The target is a bacterial DUF5615 domain-containing protein, or possibly one domain of it. Its binding site spans a helix and neighboring strands and loops, with a mix of hydrophobic and positively charged side chains.

Target sequence: MRFLANENVPAAVVDRLRELGHDVAWIRVENPGWPDRKILQRAVTEDRILITFDKDFGALAFHAGLPASSGIILLRLNASSPEELATRVAAALESSITWAGCFAVVEDDRIRVRPLPGPRA

Starting binder sequence: SNEDDLADTYRLMAEYYARILEENGPLAALKAYAEDLAKRIPEAAEAVKKYGDKAKQVEGLSVEKLKGLNEDELDAVLDVLEDVVEAIVRLAQ

Structure prediction before any mutation:
């Protein structure tokens, strides 16, 4: 899959997803300090699923007036280390969930998935 | 994290759908139209019943009423709103 990792996503997560064969762009390296609207716009334009801890992206996707969203993964995991977080994110991605076009909230005991506004691919 | 941390996010999402419902007429009219369609297209009867029942669950919802709901309540409302809005869009085509 193709991802855009937000600035505060740890290196352990980015590295683990790349080791699994995913194409991961990382805001910390490529676009440090970008506002949320620019980050979301890049994710949509490049057809990347945004990985973030920032809940505001969910509402922004509904109200931004952008084309159909590529998807958002909101992390709400109580991991004790970046390495544990990476393991849990990788495990969540093994599920049969359709991540593209959705707002997904990854929690300790469940994954909640909602369609984002716009035509589905 | 705070369990109300997503309440504002889900409320903003529900407000988006509530405005769409307000613009597309009363939910009772949608139910009546869908029931008439089911008489003409037998395959639609189960889908019409599903949307009719869900439309009743959101009848009378407003942006103001969403302000009083907690995260779990907004989560459940979003499930119903998404289905109802999708049905309205299909029937308008």
């Amino acid at each position: 899959m193709r991802f855009l990792a937000n600035e505060n996503v740890p290196a352990a997560v980015v590295d683990r997803l790349r080791e699994l064969g995913h194409d991961v762009a990382w805001i910390r390296v490529e676009n440090p300090g970008w506002p949320d609207r620019k980050i979301l716009q890049r994710a949509v334009t490049e057809d990347r699923i945004l990985i973030t801890f920032d809940k505001d992206f969910g509402a922004l996707a509904f109200h931004a007036g952008l084309p159909a969203s590529s998807g958002i993964i909101l992390l709400r995991l109580n991991a004790s280390s970046p390495e544990e977080l990476a393991t849990r994110v990788a495990a969540a991605l093994e599920s049969s969930i359709t991540w593209a076009g959705c707002f997904a909230v990854v929690e300790d005991d469940r994954i909640r998935v909602r369609p984002l506004p716009g035509p589905r691919a | 994290s705070n369990e109300d941390d997503l309440a504002d996010t889900y409320r903003l999402m529900a407000e988006y759908y509530a405005r769409i419902l307000e613009e597309n007429g009363p939910l009772a009219a949608l139910k009546a139209y869908a029931e008439d369609l089911a008489k003409r297209i037998p395959e639609a009867a189960e889908a019409v019943k599903k949307y009719g029942d869900k439309a009743k669950q959101v009848e009378g919802l407003s942006v103001e009423k969403l302000k009083g709901l907690n995260e779990d309540e907004l989560d459940a409302v979003l499930d119903v709103l998404e289905d109802v809005v999708e049905a309205i869009v299909r029937l308008a085509q």

Every structure and binding effect described here is a computational prediction, not a measurement. Each mutant carries one swap in the binder and is compared with the baseline, the best design up to that point.

Leu78, in the binder's fourth helix, rests against the target's Arg114. What does Leu78Phe do to affinity?

Predicted affinity decreases. The mutant cannot be placed on the target with confidence, so its contacts are unknown. A rigid aromatic ring may fit poorly in the space leucine fills.

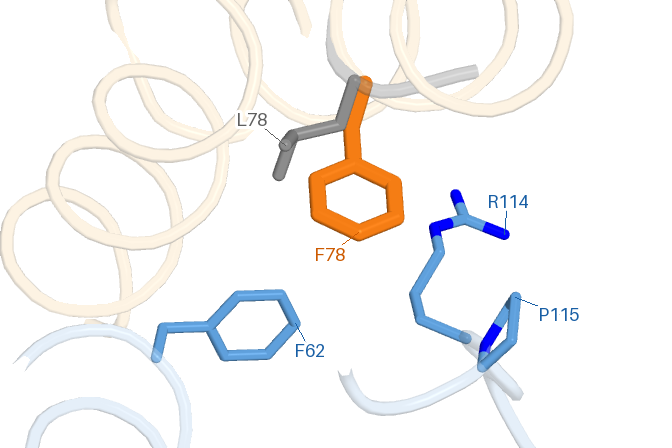
Leu78Phe near the target's Phe62, Arg114 and Pro115, with the old side chain in gray, the new one in orange and target residues in blue. Here and below, any dashes link polar atoms that lie close in one sampled model; the text goes by what most predictions agree on, which may be fewer bonds.

On the same binder helix, Glu82 forms a salt bridge with the target's Arg114 and touches Pro115. How does Glu82Asp compare with the baseline?

It probably underperforms, and no reliable pose emerges. Aspartate keeps the charge but is one carbon shorter, so it may struggle to reach the arginine.

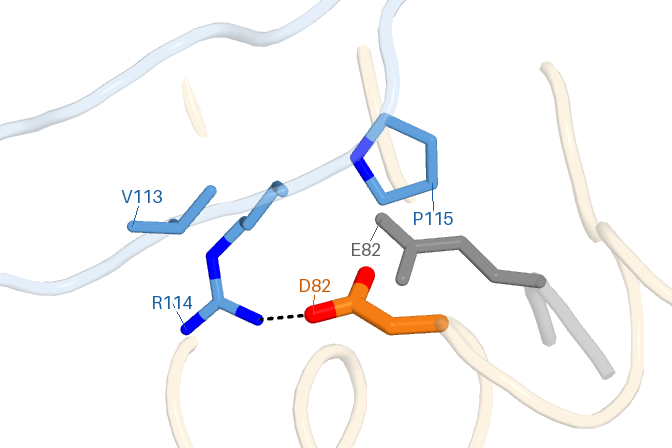
Glu82Asp beside the target's Val113, Arg114 and Pro115.

Leu6, in the binder's first helix, lies against the target's Lys55 and Val105. What's the binding verdict on Leu6Lys?

Unfavorable: predicted binding is much weaker, and the pose is uncertain. The swap probably spoils a hydrophobic fit while bringing a positive charge close to the target's lysine.

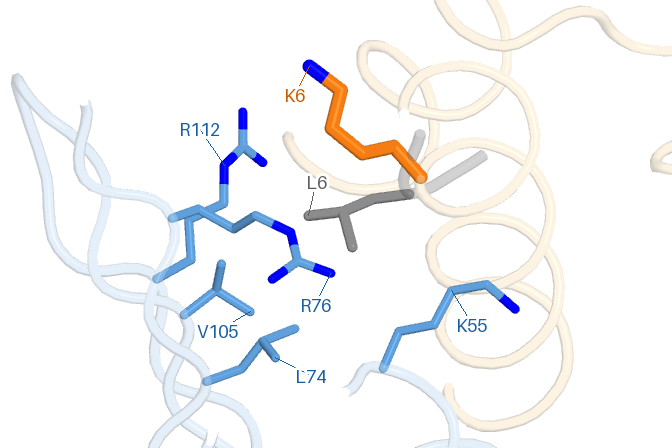
Leu6Lys among the target's Lys55, Leu74, Arg76, Val105 and Arg112.

The binder's neighboring Asp5 makes a backbone hydrogen bond with the target's Lys55. Is Asp5Trp worse at binding than the baseline?

Yes, it is predicted to be worse, with no dependable placement on the target. A large neutral ring may suit these positively charged surroundings less well than a small acid.

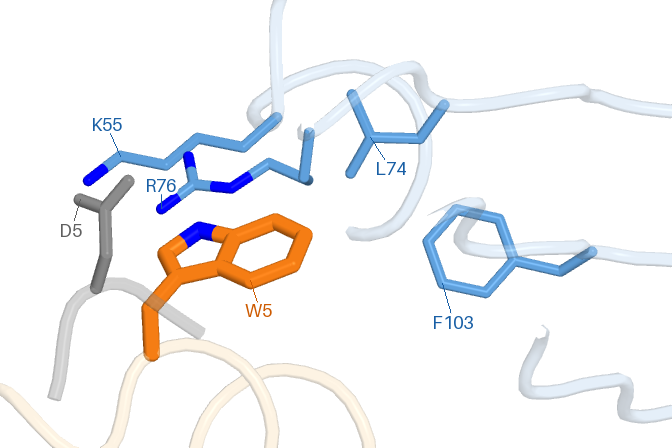
Asp5Trp near the target's Lys55, Leu74, Arg76 and Phe103.

Tyr10, also in the binder's first helix, leans on the target's Arg112. Does Tyr10Ser raise binding?

It doesn't; predicted binding falls sharply and the pose is unresolved. An aromatic ring offers arginine a broad surface to lie against, which serine is probably too small to replace.

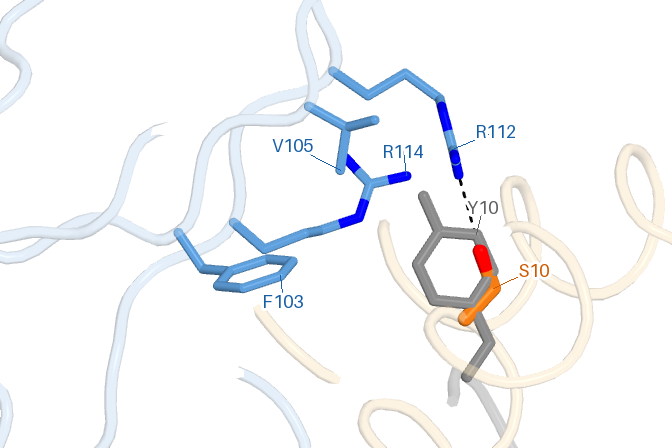
Tyr10Ser with the target's Phe103, Val105, Arg112 and Arg114.

Val80, in the binder's fourth helix, has no steady contact with the target. How does Val80Glu affect affinity?

Predicted affinity increases greatly, and this mutant becomes the baseline. Glu80 stays clear of the target too, but the binder's first helix changes its contacts. Leu6 now touches the target's Arg76, while Thr9 and Tyr10 meet its Phe103. The binder's Leu12, Met13 and Tyr17 lose their links to the target's His63, Gly58 and Phe62, respectively. The effect seems indirect, perhaps through helix positioning or added negative charge opposite a positive site.

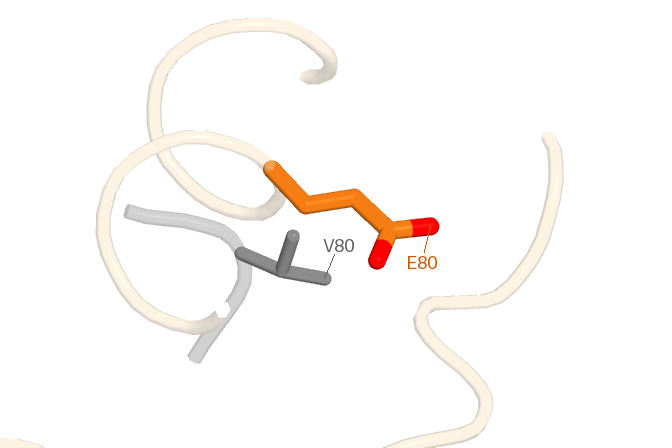
Val80Glu, with no target residue close enough to draw.

Lys39, in the binder's second helix, hydrogen-bonds to the backbone of the target's Ser69 and touches Gly101. How does Lys39Glu fare against the new baseline?

It probably underperforms by a wide margin. Glu39 makes no lasting target contact, plausibly because it is shorter and cannot donate a hydrogen bond as lysine does. Extra negative charge apparently does not help everywhere.

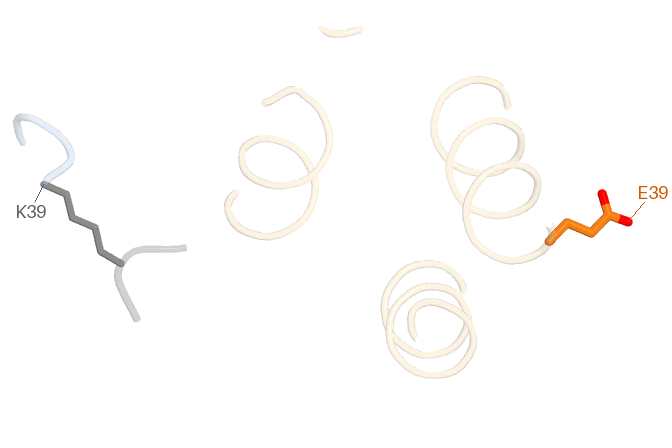
Lys39Glu, with the old binder laid onto the new pose and no target residue close enough to draw.

Thr9, in the binder's first helix, sits against the target's Gly58 and Phe103. What's the verdict on Thr9Ile?

Unfavorable: computed binding is much weaker. Ile9 keeps those contacts and adds the target's Lys55. The binder's Asp5, Asp8 and Glu71 gain salt bridges to the target's Arg76, Lys55 and Arg110, respectively. However, the binder's Tyr10 leaves the target's Phe103, and its Arg40 leaves Thr98. These mixed changes do not explain so large a drop.

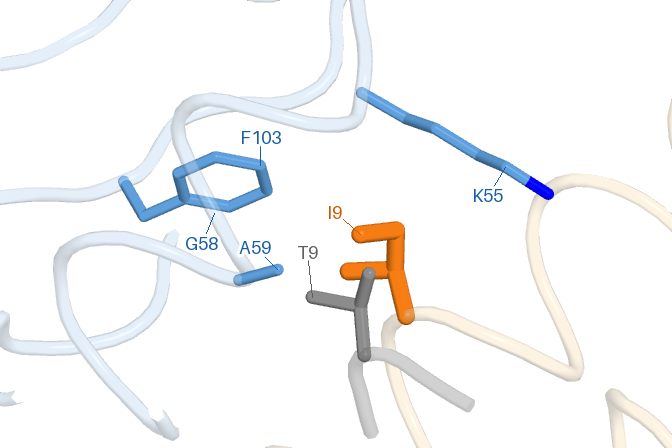
Thr9Ile with the target's Lys55, Gly58, Ala59 and Phe103.

One helical turn along, the binder's Met13 nestles against the target's Phe103 and Arg114. Is Met13Gln a worse binder than the baseline?

Yes, far worse in the prediction, and it finds no trustworthy pose. Glutamine is similar in length, but its polar amide is probably a poor partner for the phenylalanine ring.

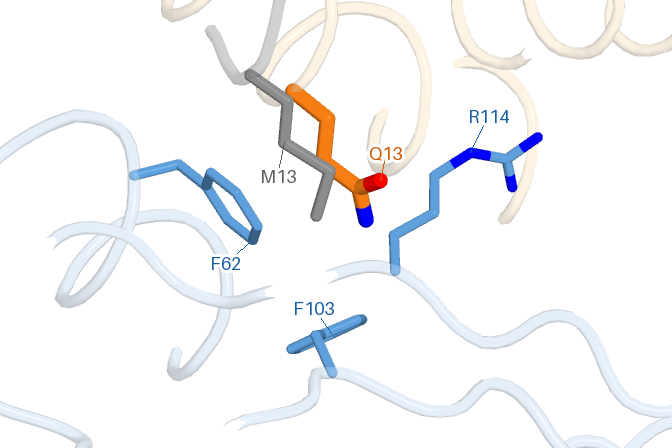
Met13Gln near the target's Phe62, Phe103 and Arg114.

The binder's Leu78 still rests on the target's Arg114. Does Leu78Trp raise binding?

It doesn't; it greatly lowers predicted binding and leaves the pose in doubt. Phenylalanine and tryptophan both lose here, which suggests there is little room for an aromatic ring.

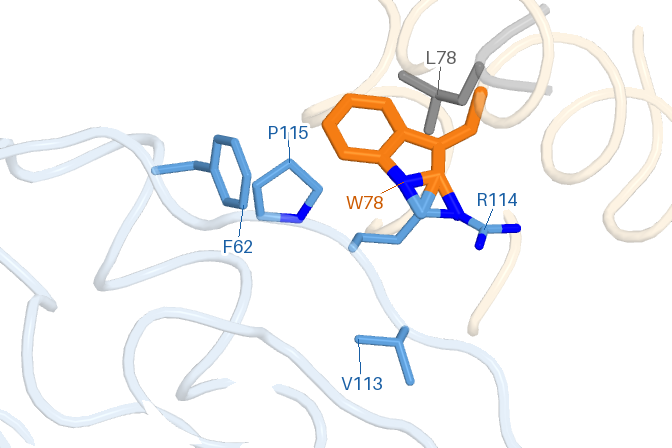
Leu78Trp near the target's Phe62, Val113, Arg114 and Pro115.

Asp75, in the binder's fourth helix, forms salt bridges with the target's Arg112 and Arg114, plus a backbone hydrogen bond with the latter. What is the effect of Asp75Ala on affinity?

Predicted affinity decreases steeply, and the mutant has no convincing placement. Alanine cannot pair with either arginine, so the swap likely removes a central anchor.

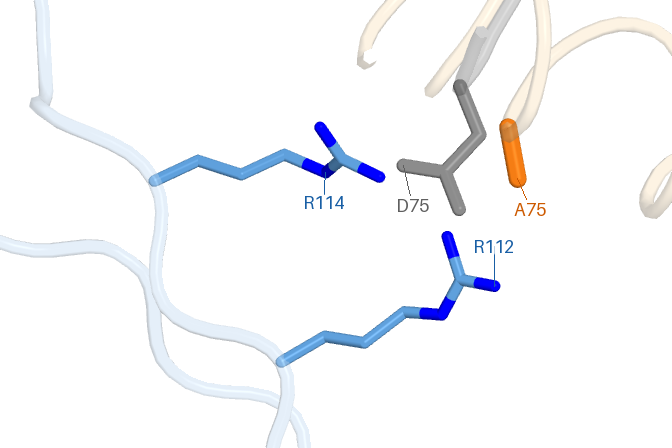
Asp75Ala beside the target's Arg112 and Arg114.

Lys31, in the binder's second helix, makes no persistent target contact. How does Lys31Glu measure up to the baseline?

It probably outperforms it, and it takes over as the baseline, with Val80Glu retained. Glu31 also stays off the target, and the only new contact is between the binder's Lys39 and the target's Ala100. The charge reversal might aid long-range attraction or steady the helix, but the contacts do not settle the cause.

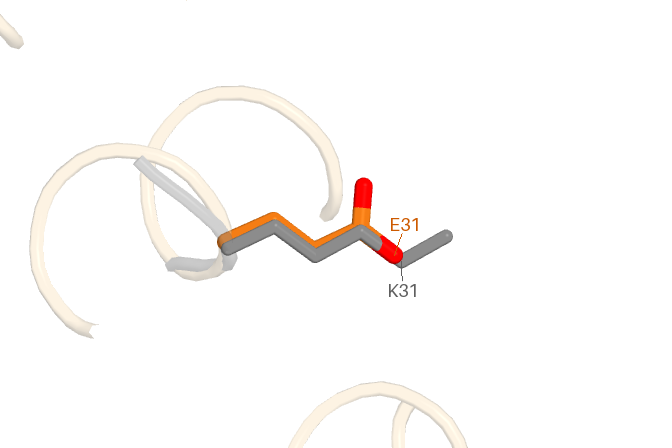
Lys31Glu, with no target residue close enough to draw.

Tyr17, in the binder's first helix, now only grazes the target's Pro115. What's the binding verdict on Tyr17Ala?

Unfavorable: much weaker predicted binding, with an uncertain pose. So light a contact hardly accounts for the loss. The ring may instead support the binder's own fold or hold neighboring side chains in place.

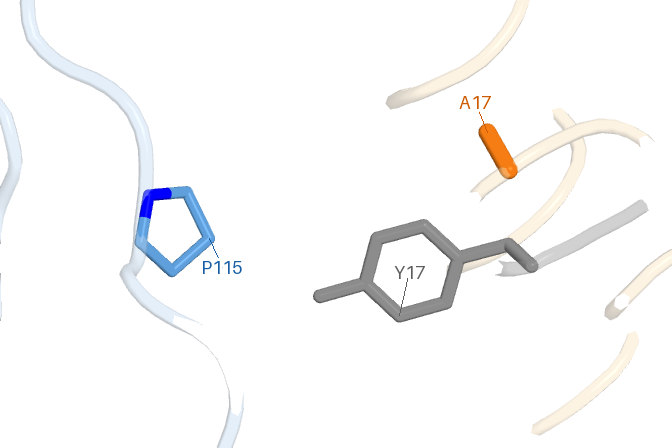
Tyr17Ala near the target's Pro115.

Glu71, in the binder's fourth helix, forms a salt bridge with the target's Arg112 but also lies near its like-charged Glu107. Is Glu71Gln worse than the baseline?

Yes, it is predicted to be far worse, and its position on the target is unreliable. Glutamine keeps the shape and drops the charge, so the attraction to arginine probably outweighs any repulsion from glutamate.

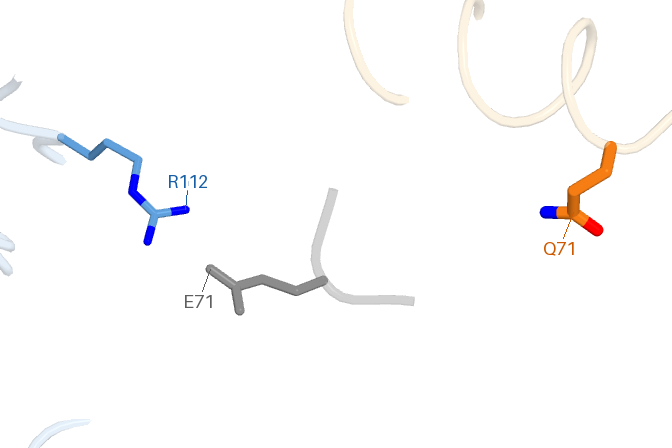
Glu71Gln near the target's Arg112, with the mutant laid onto the earlier design's pose.

The binder's Thr9 still touches the target's Gly58 and Phe103, and the baseline now includes Lys31Glu. Does Thr9Ile raise binding in this setting?

It does, by a large predicted margin, and it joins Val80Glu and Lys31Glu in the baseline. Ile9 contacts the target's Lys55, Gly58, Phe103 and, this time, Ala59. The binder's Asp5 gains a backbone hydrogen bond and its Asp8 a salt bridge, both with the target's Lys55, while its Leu12 settles on His63. The binder's Tyr10 again leaves the target's Phe103, and its Lys39 lets go of Ser69.

Isoleucine may fill this hydrophobic patch better than threonine, but only when the helix sits suitably. The two Thr9Ile mutants differ only at binder position 31, away from the target, so the reversal has no clear explanation.

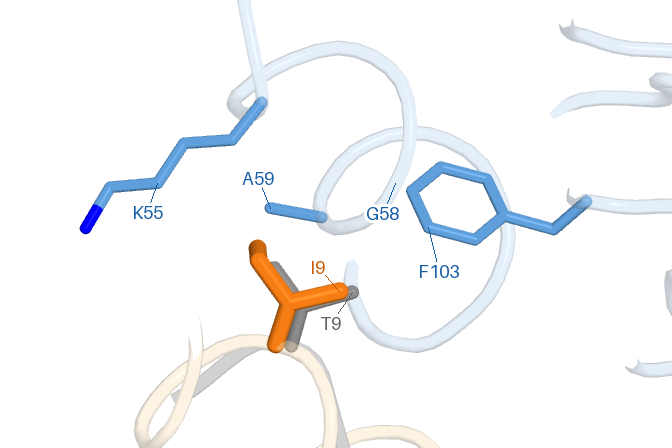
Thr9Ile in the Glu31 binder, with the target's Lys55, Gly58, Ala59 and Phe103.

The binder's Glu82 keeps its salt bridge with the target's Arg114. What does Glu82Ile do to affinity?

Predicted affinity decreases sharply. Ile82 lies against the target's Arg114 and Pro115, but the charge pair is gone and the pose shifts. The binder's Leu6 loses the target's Lys55 and Leu74, its Asp5 trades the backbone bond to Lys55 for packing and a salt bridge, and its Tyr17 reaches Phe62. Together with Glu82Asp, this suggests the position needs both charge and length.

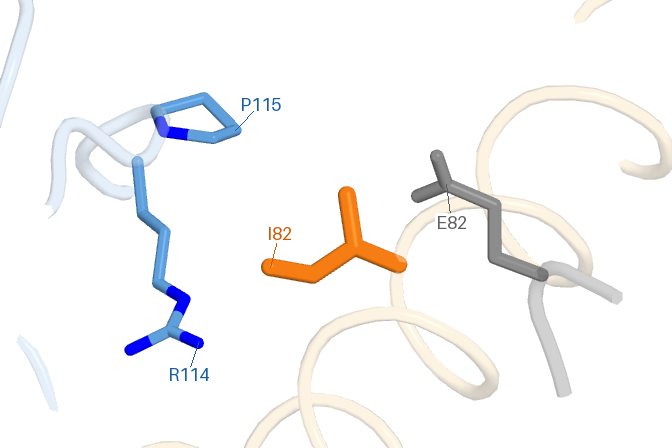
Glu82Ile beside the target's Arg114 and Pro115, with the old binder laid onto the new pose.

In the baseline, the binder's Leu6 fits against the target's Lys55, Leu74 and Val105. How does Leu6Tyr compare?

It probably underperforms badly. Tyr6 keeps the target's Leu74 and reaches Arg76, but gives up Lys55 and Val105. The binder's Ile9 comes off the target's Ala59, and its Lys39 moves from Ala100 to Gly101. New salt bridges from the binder's Glu71 and Asp72 to the target's Arg76 and Arg110 apparently do not compensate. With lysine also losing here, the spot seems to favor a compact hydrophobic side chain.

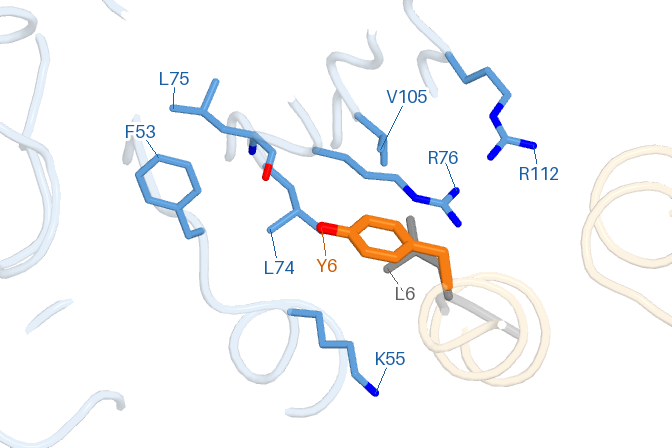
Leu6Tyr among the target's Lys55, Leu74, Arg76 and Val105.

The binder's Asp75 still bridges the target's Arg112 and Arg114, with a backbone hydrogen bond to the latter. What's the verdict on Asp75Glu?

Unfavorable: modelled binding is much weaker. Glu75 keeps the backbone bond and lies along the target's Arg112, but its salt bridges now go to Arg110 and Arg112, leaving out Arg114. The binder's Leu6 loses the target's Lys55 and Leu74, and its Ile9 loses Ala59. As alanine also loses here, both the charge and the short reach of aspartate appear to matter.

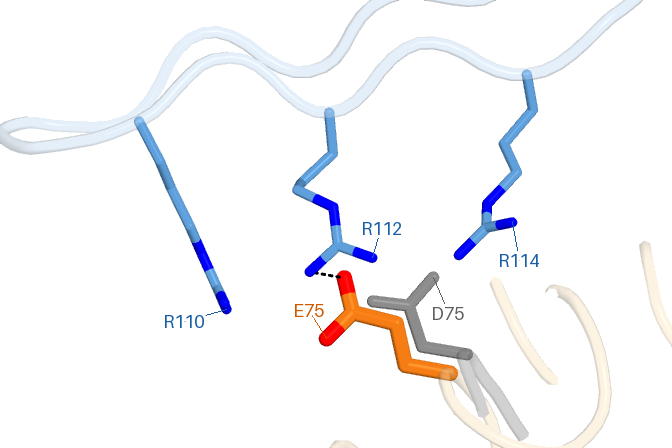
Asp75Glu with the target's Arg110, Arg112 and Arg114.

The best design overall carries Thr9Ile, Lys31Glu and Val80Glu. It is predicted to bind far better than the starting binder, with a confidently modelled interface.

Final binder sequence: SNEDDLADIYRLMAEYYARILEENGPLAALEAYAEDLAKRIPEAAEAVKKYGDKAKQVEGLSVEKLKGLNEDELDAVLDELEDVVEAIVRLAQ

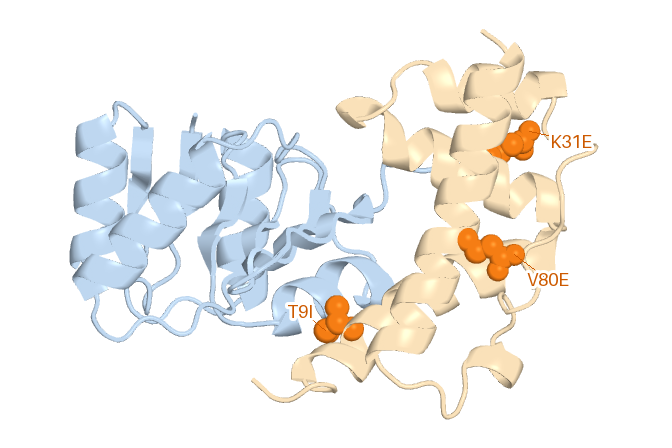
The final complex, with the target in pale blue, the binder in pale orange and the side chains that differ from the start as orange spheres.

What does this target want from a binder? The predictions favor acids on the fourth helix facing the target's Arg112 and Arg114: glutamate at 71, the shorter aspartate at 75 and the longer glutamate at 82, with the untested Asp79 alongside and leucine at 78. On the first helix, they favor Leu6, Met13 and, given Glu31, Ile9, which cover the target's Gly58, Ala59, Phe62, Leu74, Phe103 and Val105. Asp5 and Asp8 meet the target's Lys55 at the edge of this patch, and the binder's tyrosines at 10 and 17 are worth keeping.

On the second helix, the predictions favor keeping Lys39. The binder's Tyr33, Glu35, Asp36 and Leu37 contact the target's tail from Pro115 to Arg120, though no swap tests them. Away from the interface, glutamate is favored at binder positions 31 and 80.

The predictions argue against large rings at binder positions 5, 6 and 78, against lysine at 6 or glutamine at 13, and against neutralizing or resizing the acids that hold the target's arginines, even when a swap brings new contacts.